The binder covers a mixed surface of strands, loops and helix on its target, a GFA family protein from Paracoccaceae.

Target sequence: MTATRTGACLCGAVRYAAQTDATTLGACLCDQCRRHTGSLLVGLGVMADALRWDGAPATYRSSDWAERGFCPACGSTLFYRVTAGPMAGYTSLAAGTLDDTSGLVLTHEYYSDACTAYRLAGDHARITRAETIAKFSGAEG

Starting minibinder, 66 residues: SALDHYRYMFPDHAEAIIRRVREALVAKVGPKRADEIMAMPVDEAIDAMKREGFTPEELAQIFPPP

Structure prediction before any mutation:
């Protein structure tokens, strides 16, 4: 059953609505996600064509295949998005910007050993840097 | 297998992603070889794709980091 998931940045200047039945959250502790957020990125995966914006996020092209979105007024992290290749349009919405997280479940944590000073509690799968790289190409991101 | 990778990493979107990835592989190596590669473990699939002439950029587009 498709539902509407809405969210906004801290100041309200950038808002979104996503039509999705996605229920799984993933957490990423890689360097880029930590630097972009100041901590880690917990995301809800949606496709860009299911997503509508009110206000314009600013973007930073983080690689030839990806961009990261944030509010230009208040700085809130909004998304990671694949921009090239067969996965283009895949968007990880920052779960902290969702208005209602009911029914969402954290299922995976990636690069789980990249930061030992803090980590998420729970029984979700934890995938080390080495395991994450082994599941992706040898190209480092 | 490479198929299991997408089901594990993107559980809500796996089948749509798999279809798109297969189409991209087919375009470069044909349907028989694409199906062979997608049935391999990911590390073997990557090595096979390198031998087929996929660039590092093309590999990252098929197996992007999260």

At the outset, the binder's first helix lay against target H108, Y110, I127, K135 and F136. The following loop reached target A22 to T24 and Y90, while the second helix, fifth helix and tail gathered around target P86 and M87. All structures and binding outcomes here come from computation rather than experiment. Each design was made from, and compared with, the best so far, the incumbent.

## Design 1: position 17

The mutation I to R at position 17 replaced a second-helix residue resting on target M87. As I read the prediction, this was a loss for binding. No reliable pose emerged, perhaps because a long, charged side chain suited that methionine poorly.

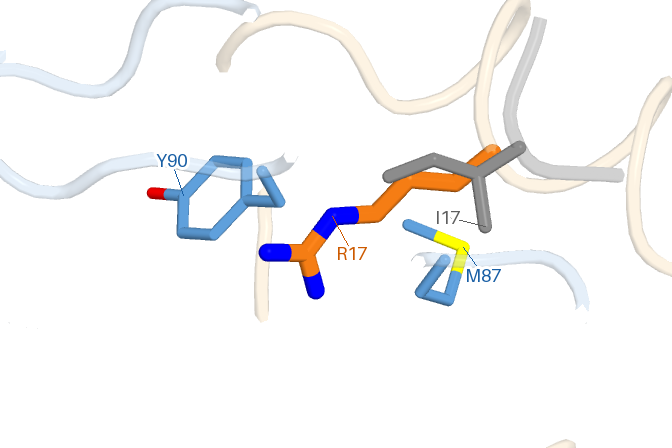
I to R at position 17, with the old side chain gray, the new one orange, and target M87 and Y90 blue. Throughout, dashed lines are the polar contacts of just the one model drawn; only those that persist from model to model count as bonds in the text.

## Design 2: position 9

M to F at position 9 changed a first-helix residue that touched target Y110 and F136, its backbone hydrogen-bonding to Y110. The variant gave a large gain in predicted affinity and became the incumbent. F9 lost that bond but kept both neighbors and added target H108, I127 and K135, suggesting that a ring filled this site better. Elsewhere, binder F63 gained a backbone bond with target S137, and binder P64 reached target V82.

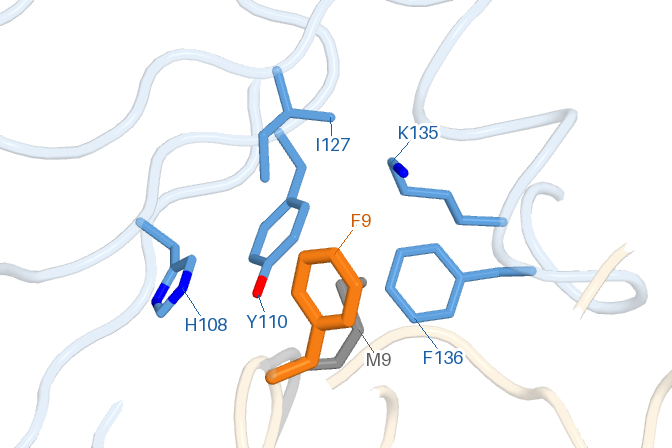
M to F at position 9, with target H108, Y110, I127, K135 and F136.

## Design 3: positions 10 and 65

F to Y at position 10 came with P to E at position 65. In the incumbent, F10 touched target M87 and Y90, and P65 touched target F136, G138 and A139. For binding, the pair was predicted to be detrimental. Y10 kept its partners, E65 traded the proline's packing for a backbone bond to target Y80, and binder F9 left target I127. Either mutation could have been responsible.

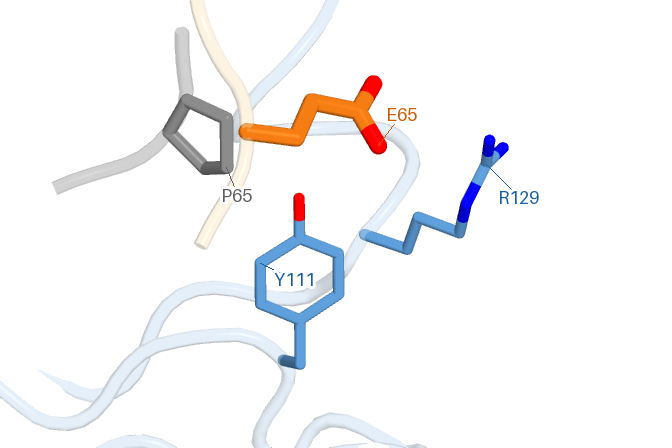
P to E at position 65, the old binder overlaid on the new pose, with target Y111 and R129.

## Design 4: position 17

I to F at position 17 put a ring where isoleucine had met target M87. What this did, basically, was reduce predicted binding. F17 reached target M47 and Y90 as well as M87, so the contacts alone did not explain it. Together with the arginine result, it suggested a preference for a compact hydrophobe.

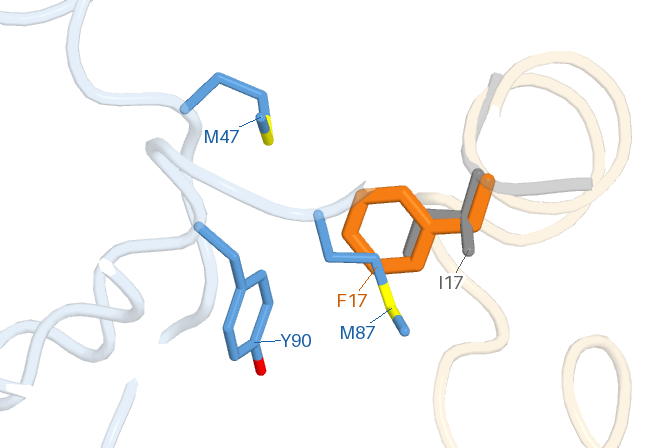
I to F at position 17, with target M47, M87 and Y90.

## Design 5: position 10

F to K at position 10 removed the loop's ring from target M87 and Y90. This was likely a setback, going by the prediction. K10 touched the same pair, but a flexible, charged chain probably covered them less well.

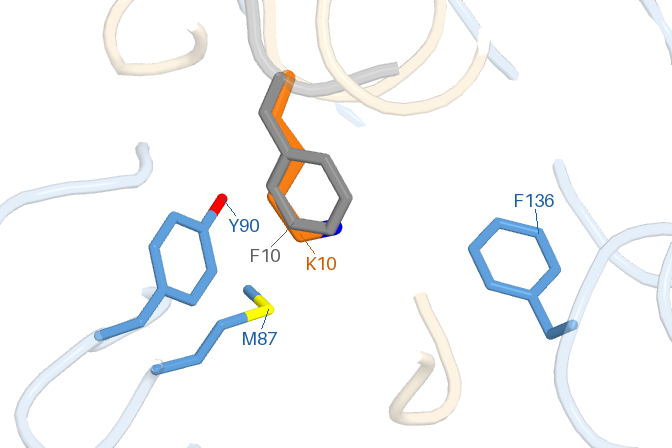
F to K at position 10, with target M87, Y90 and F136.

## Design 6: position 59

L to R at position 59 altered a fifth-helix residue that only grazed target S137. To my eye, the modelled result was a loss for binding. R59 made equally little contact, leaving no clear explanation at the interface.

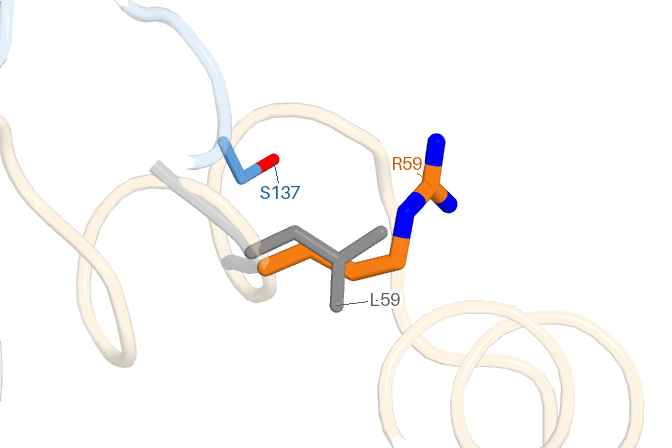
L to R at position 59, with target S137.

## Design 7: position 12

D to E at position 12 lengthened a loop residue that lay against target A22 and T24, hydrogen-bonding to the T23 and T24 backbone and the T24 side chain. The variant lost predicted affinity. E12 kept all of these, but binder P11 left target T24, and binder Y8 lost its backbone bond to target H108. The extra methylene may have displaced the loop.

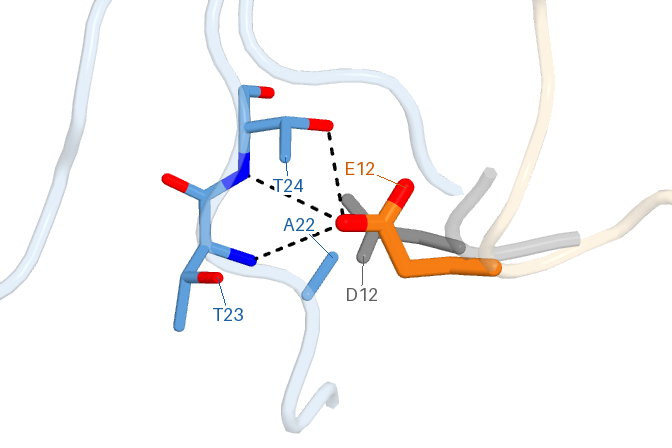
D to E at position 12, with target A22, T23 and T24.

## Design 8: position 64

P to L at position 64 replaced a tail proline seated on target V82 and M87. For predicted binding, this was severely detrimental. The binder could not be placed with confidence. Leucine is also nonpolar, so proline's shape or backbone restraint probably mattered.

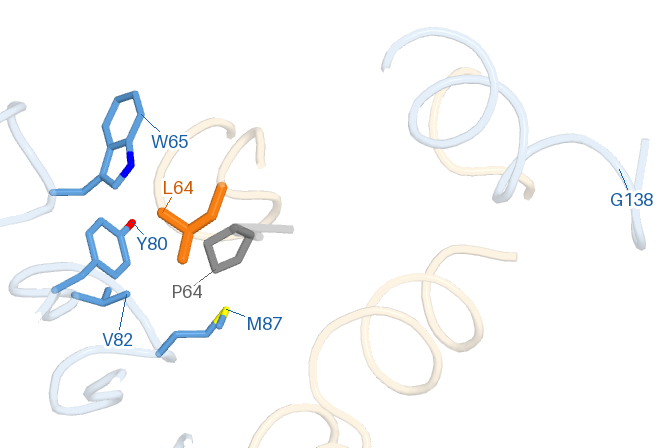
P to L at position 64, with target W65, Y80, V82, M87 and G138.

## Design 9: positions 12 and 13

D to N at position 12 accompanied H to R at position 13. D12 had held target A22 to T24, while H13 touched target G45, V46 and Y90 and bonded to the G45 backbone. In essence, the pair reduced predicted binding. The pose shifted: N12 hydrogen-bonded to target T2 and D21, and R13 met target M47 and formed a salt bridge with target D49. These new partners apparently did not make up for the old ones.

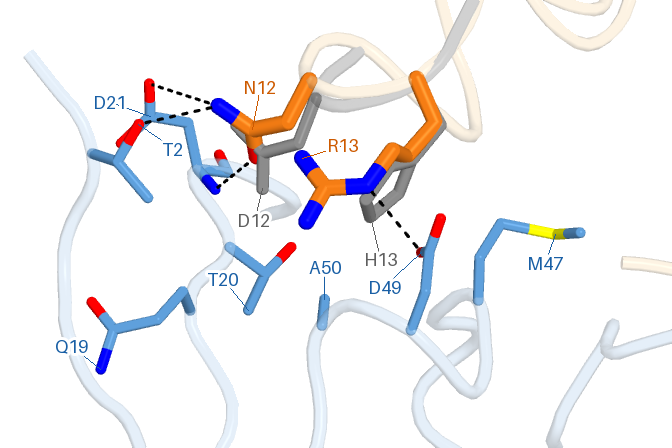
D to N at position 12 and H to R at position 13, the old binder overlaid on the new pose, with target T2, T20, D21, M47 and D49.

## Design 10: position 63

F to Q at position 63 changed a tail residue that lay on target F136 and S137 and made backbone-to-backbone bonds with target S137 and G138. The prediction pointed to a major setback. No dependable pose remained. Glutamine could make the same backbone bonds, so I suspect the ring had held the tail in place for them.

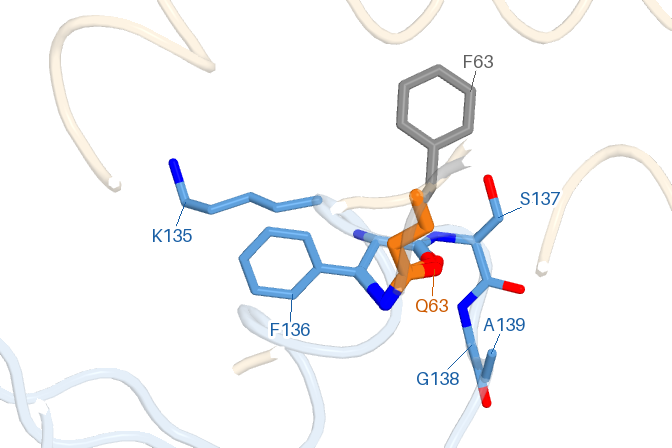
F to Q at position 63, with target K135 through A139.

## Design 11: position 9

F to D at position 9 replaced the ring nestled among target H108, Y110, I127, K135 and F136. The way I see it, this was a heavy loss for predicted binding. There was no convincing pose, plausibly because a short carboxylate left the site unfilled and was costly to bury.

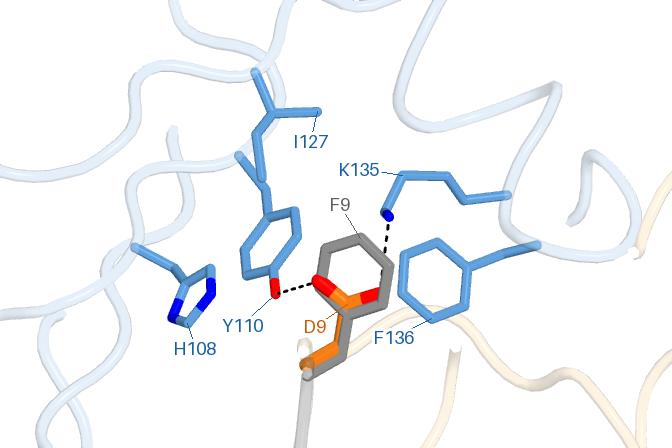
F to D at position 9, with target H108, Y110, I127, K135 and F136.

## Design 12: positions 10 and 12

F to Y at position 10 and D to N at position 12 altered the residues facing target M87 and Y90, and target A22 to T24, respectively. The variant showed a loss of predicted affinity. Y10 kept its neighbors, while N12 retained only its contact with target A22. A carboxylate may suit that backbone better than an amide, though neither mutation was tested alone.

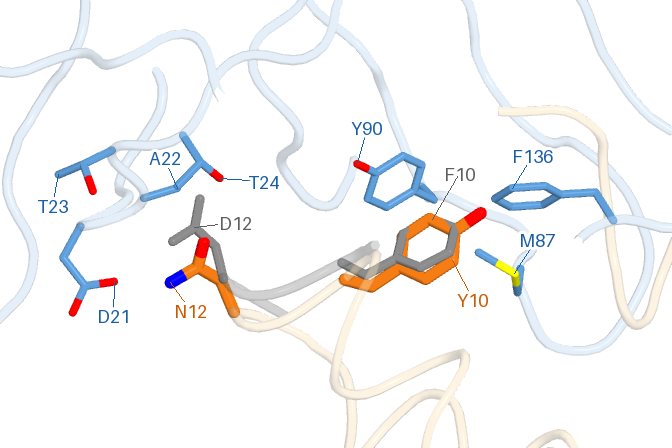
F to Y at position 10 and D to N at position 12, with target A22, T23, T24, M87 and Y90.

## Design 13: position 66

P to Y at position 66 enlarged the terminal residue, which had rested on target Y110 and F136. For binding, this was computed to be strongly detrimental. Y66 moved to target Q32 and W65, its backbone bonding to target W65 and Y80, and binder F63 came off target F136. The larger ring seemingly pulled the tail from its seat.

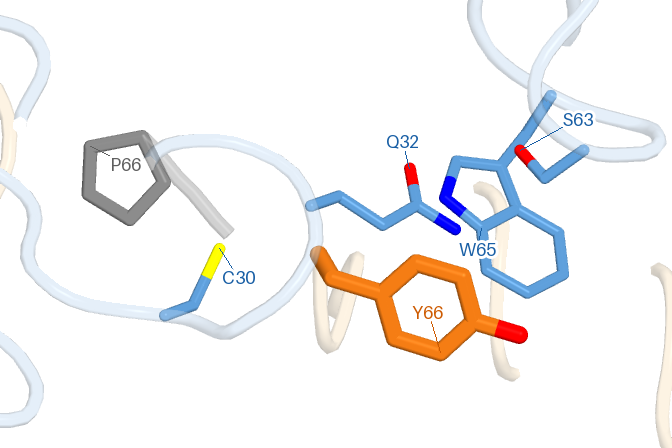
P to Y at position 66, the old binder overlaid on the new pose, with target C30, Q32, S63 and W65.

## Design 14: position 57

E to L at position 57 replaced a fifth-helix carboxylate lying near target D64. What it did, basically, was boost predicted binding, and it joined F9 in the new incumbent. L57 leaned against target D64 and W65, probably relieving charge repulsion while adding some packing.

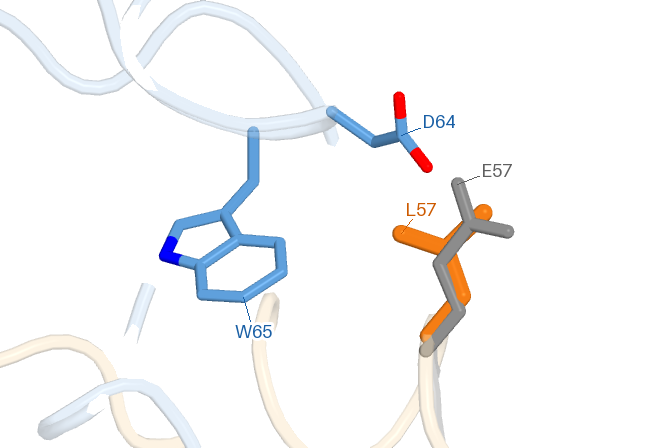
E to L at position 57, with target D64 and W65.

## Design 15: position 64

P to G at position 64 removed the side chain touching target V82 and M87. This was predicted to be a severe setback. As with leucine, no trustworthy pose appeared, again suggesting a need for proline's compact, rigid ring.

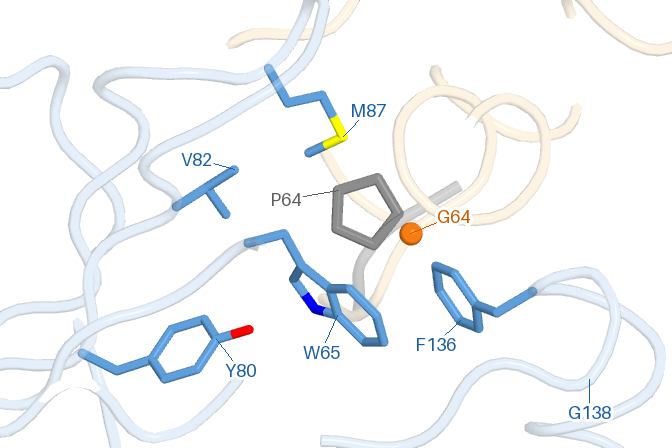
P to G at position 64, with target W65, Y80, V82, M87, F136 and G138.

## Design 16: positions 2 and 65

A to V at position 2 came with P to R at position 65. A2, in the first helix, had no persistent target contact, and P65 touched target G138 and A139. The pair was likely an improvement in predicted binding, and both were kept. V2 still had no steady partner. R65 touched target C28 and A139, and its backbone bonded to target Y80 and G138, possibly outweighing the like charge of nearby target R68. The Y80 bond had also appeared with glutamate, so it was no guarantee of a gain, and valine's share could not be separated.

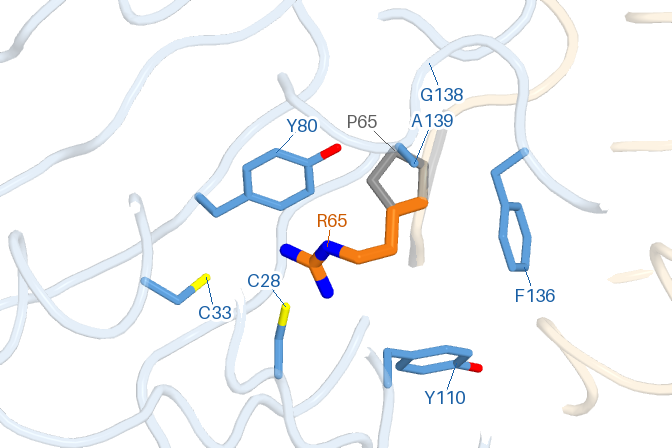
P to R at position 65, with target C28, C33, Y80, Y110, F136, G138 and A139.

## What the predictions favor

Design 16 was the best overall, carrying V2, F9, L57 and R65. It was predicted to bind far better than the start, with a confidently modelled interface.

Final sequence: SVLDHYRYFFPDHAEAIIRRVREALVAKVGPKRADEIMAMPVDEAIDAMKREGFTPLELAQIFPRP

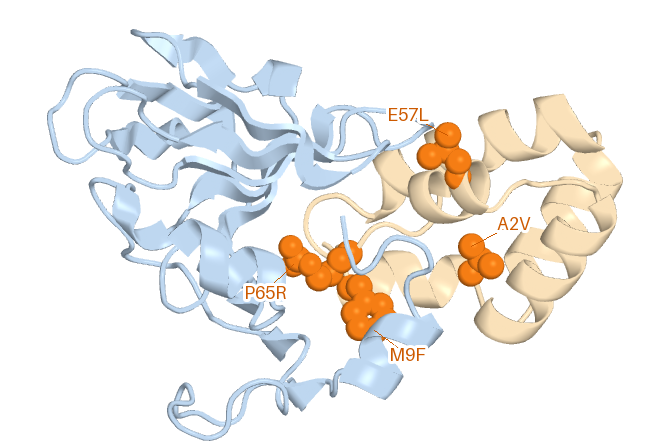
The final complex, target pale blue and binder pale orange, with side chains that differ from the start as orange spheres.

The predictions favored phenylalanine at binder position 9, among target H108, Y110, I127, K135 and F136, with binder F10 and a compact I17 against target M87. In the binder's loop, they preferred the short carboxylate of D12 at target T23 and T24; H13 stayed, but was never varied alone.

The binder's tail did best with aromatic F63 and prolines at 64 and 66, where every replacement was very costly. Position 65 accepted arginine, at least alongside V2. Leucine was favored over an acid at 57, facing target D64, and over arginine at 59.

The things to avoid, on these predictions, were charge at the binder's nonpolar contacts 9, 10 and 17, extra length at 12, and extra bulk at 17 or 66, even when it reached new partners.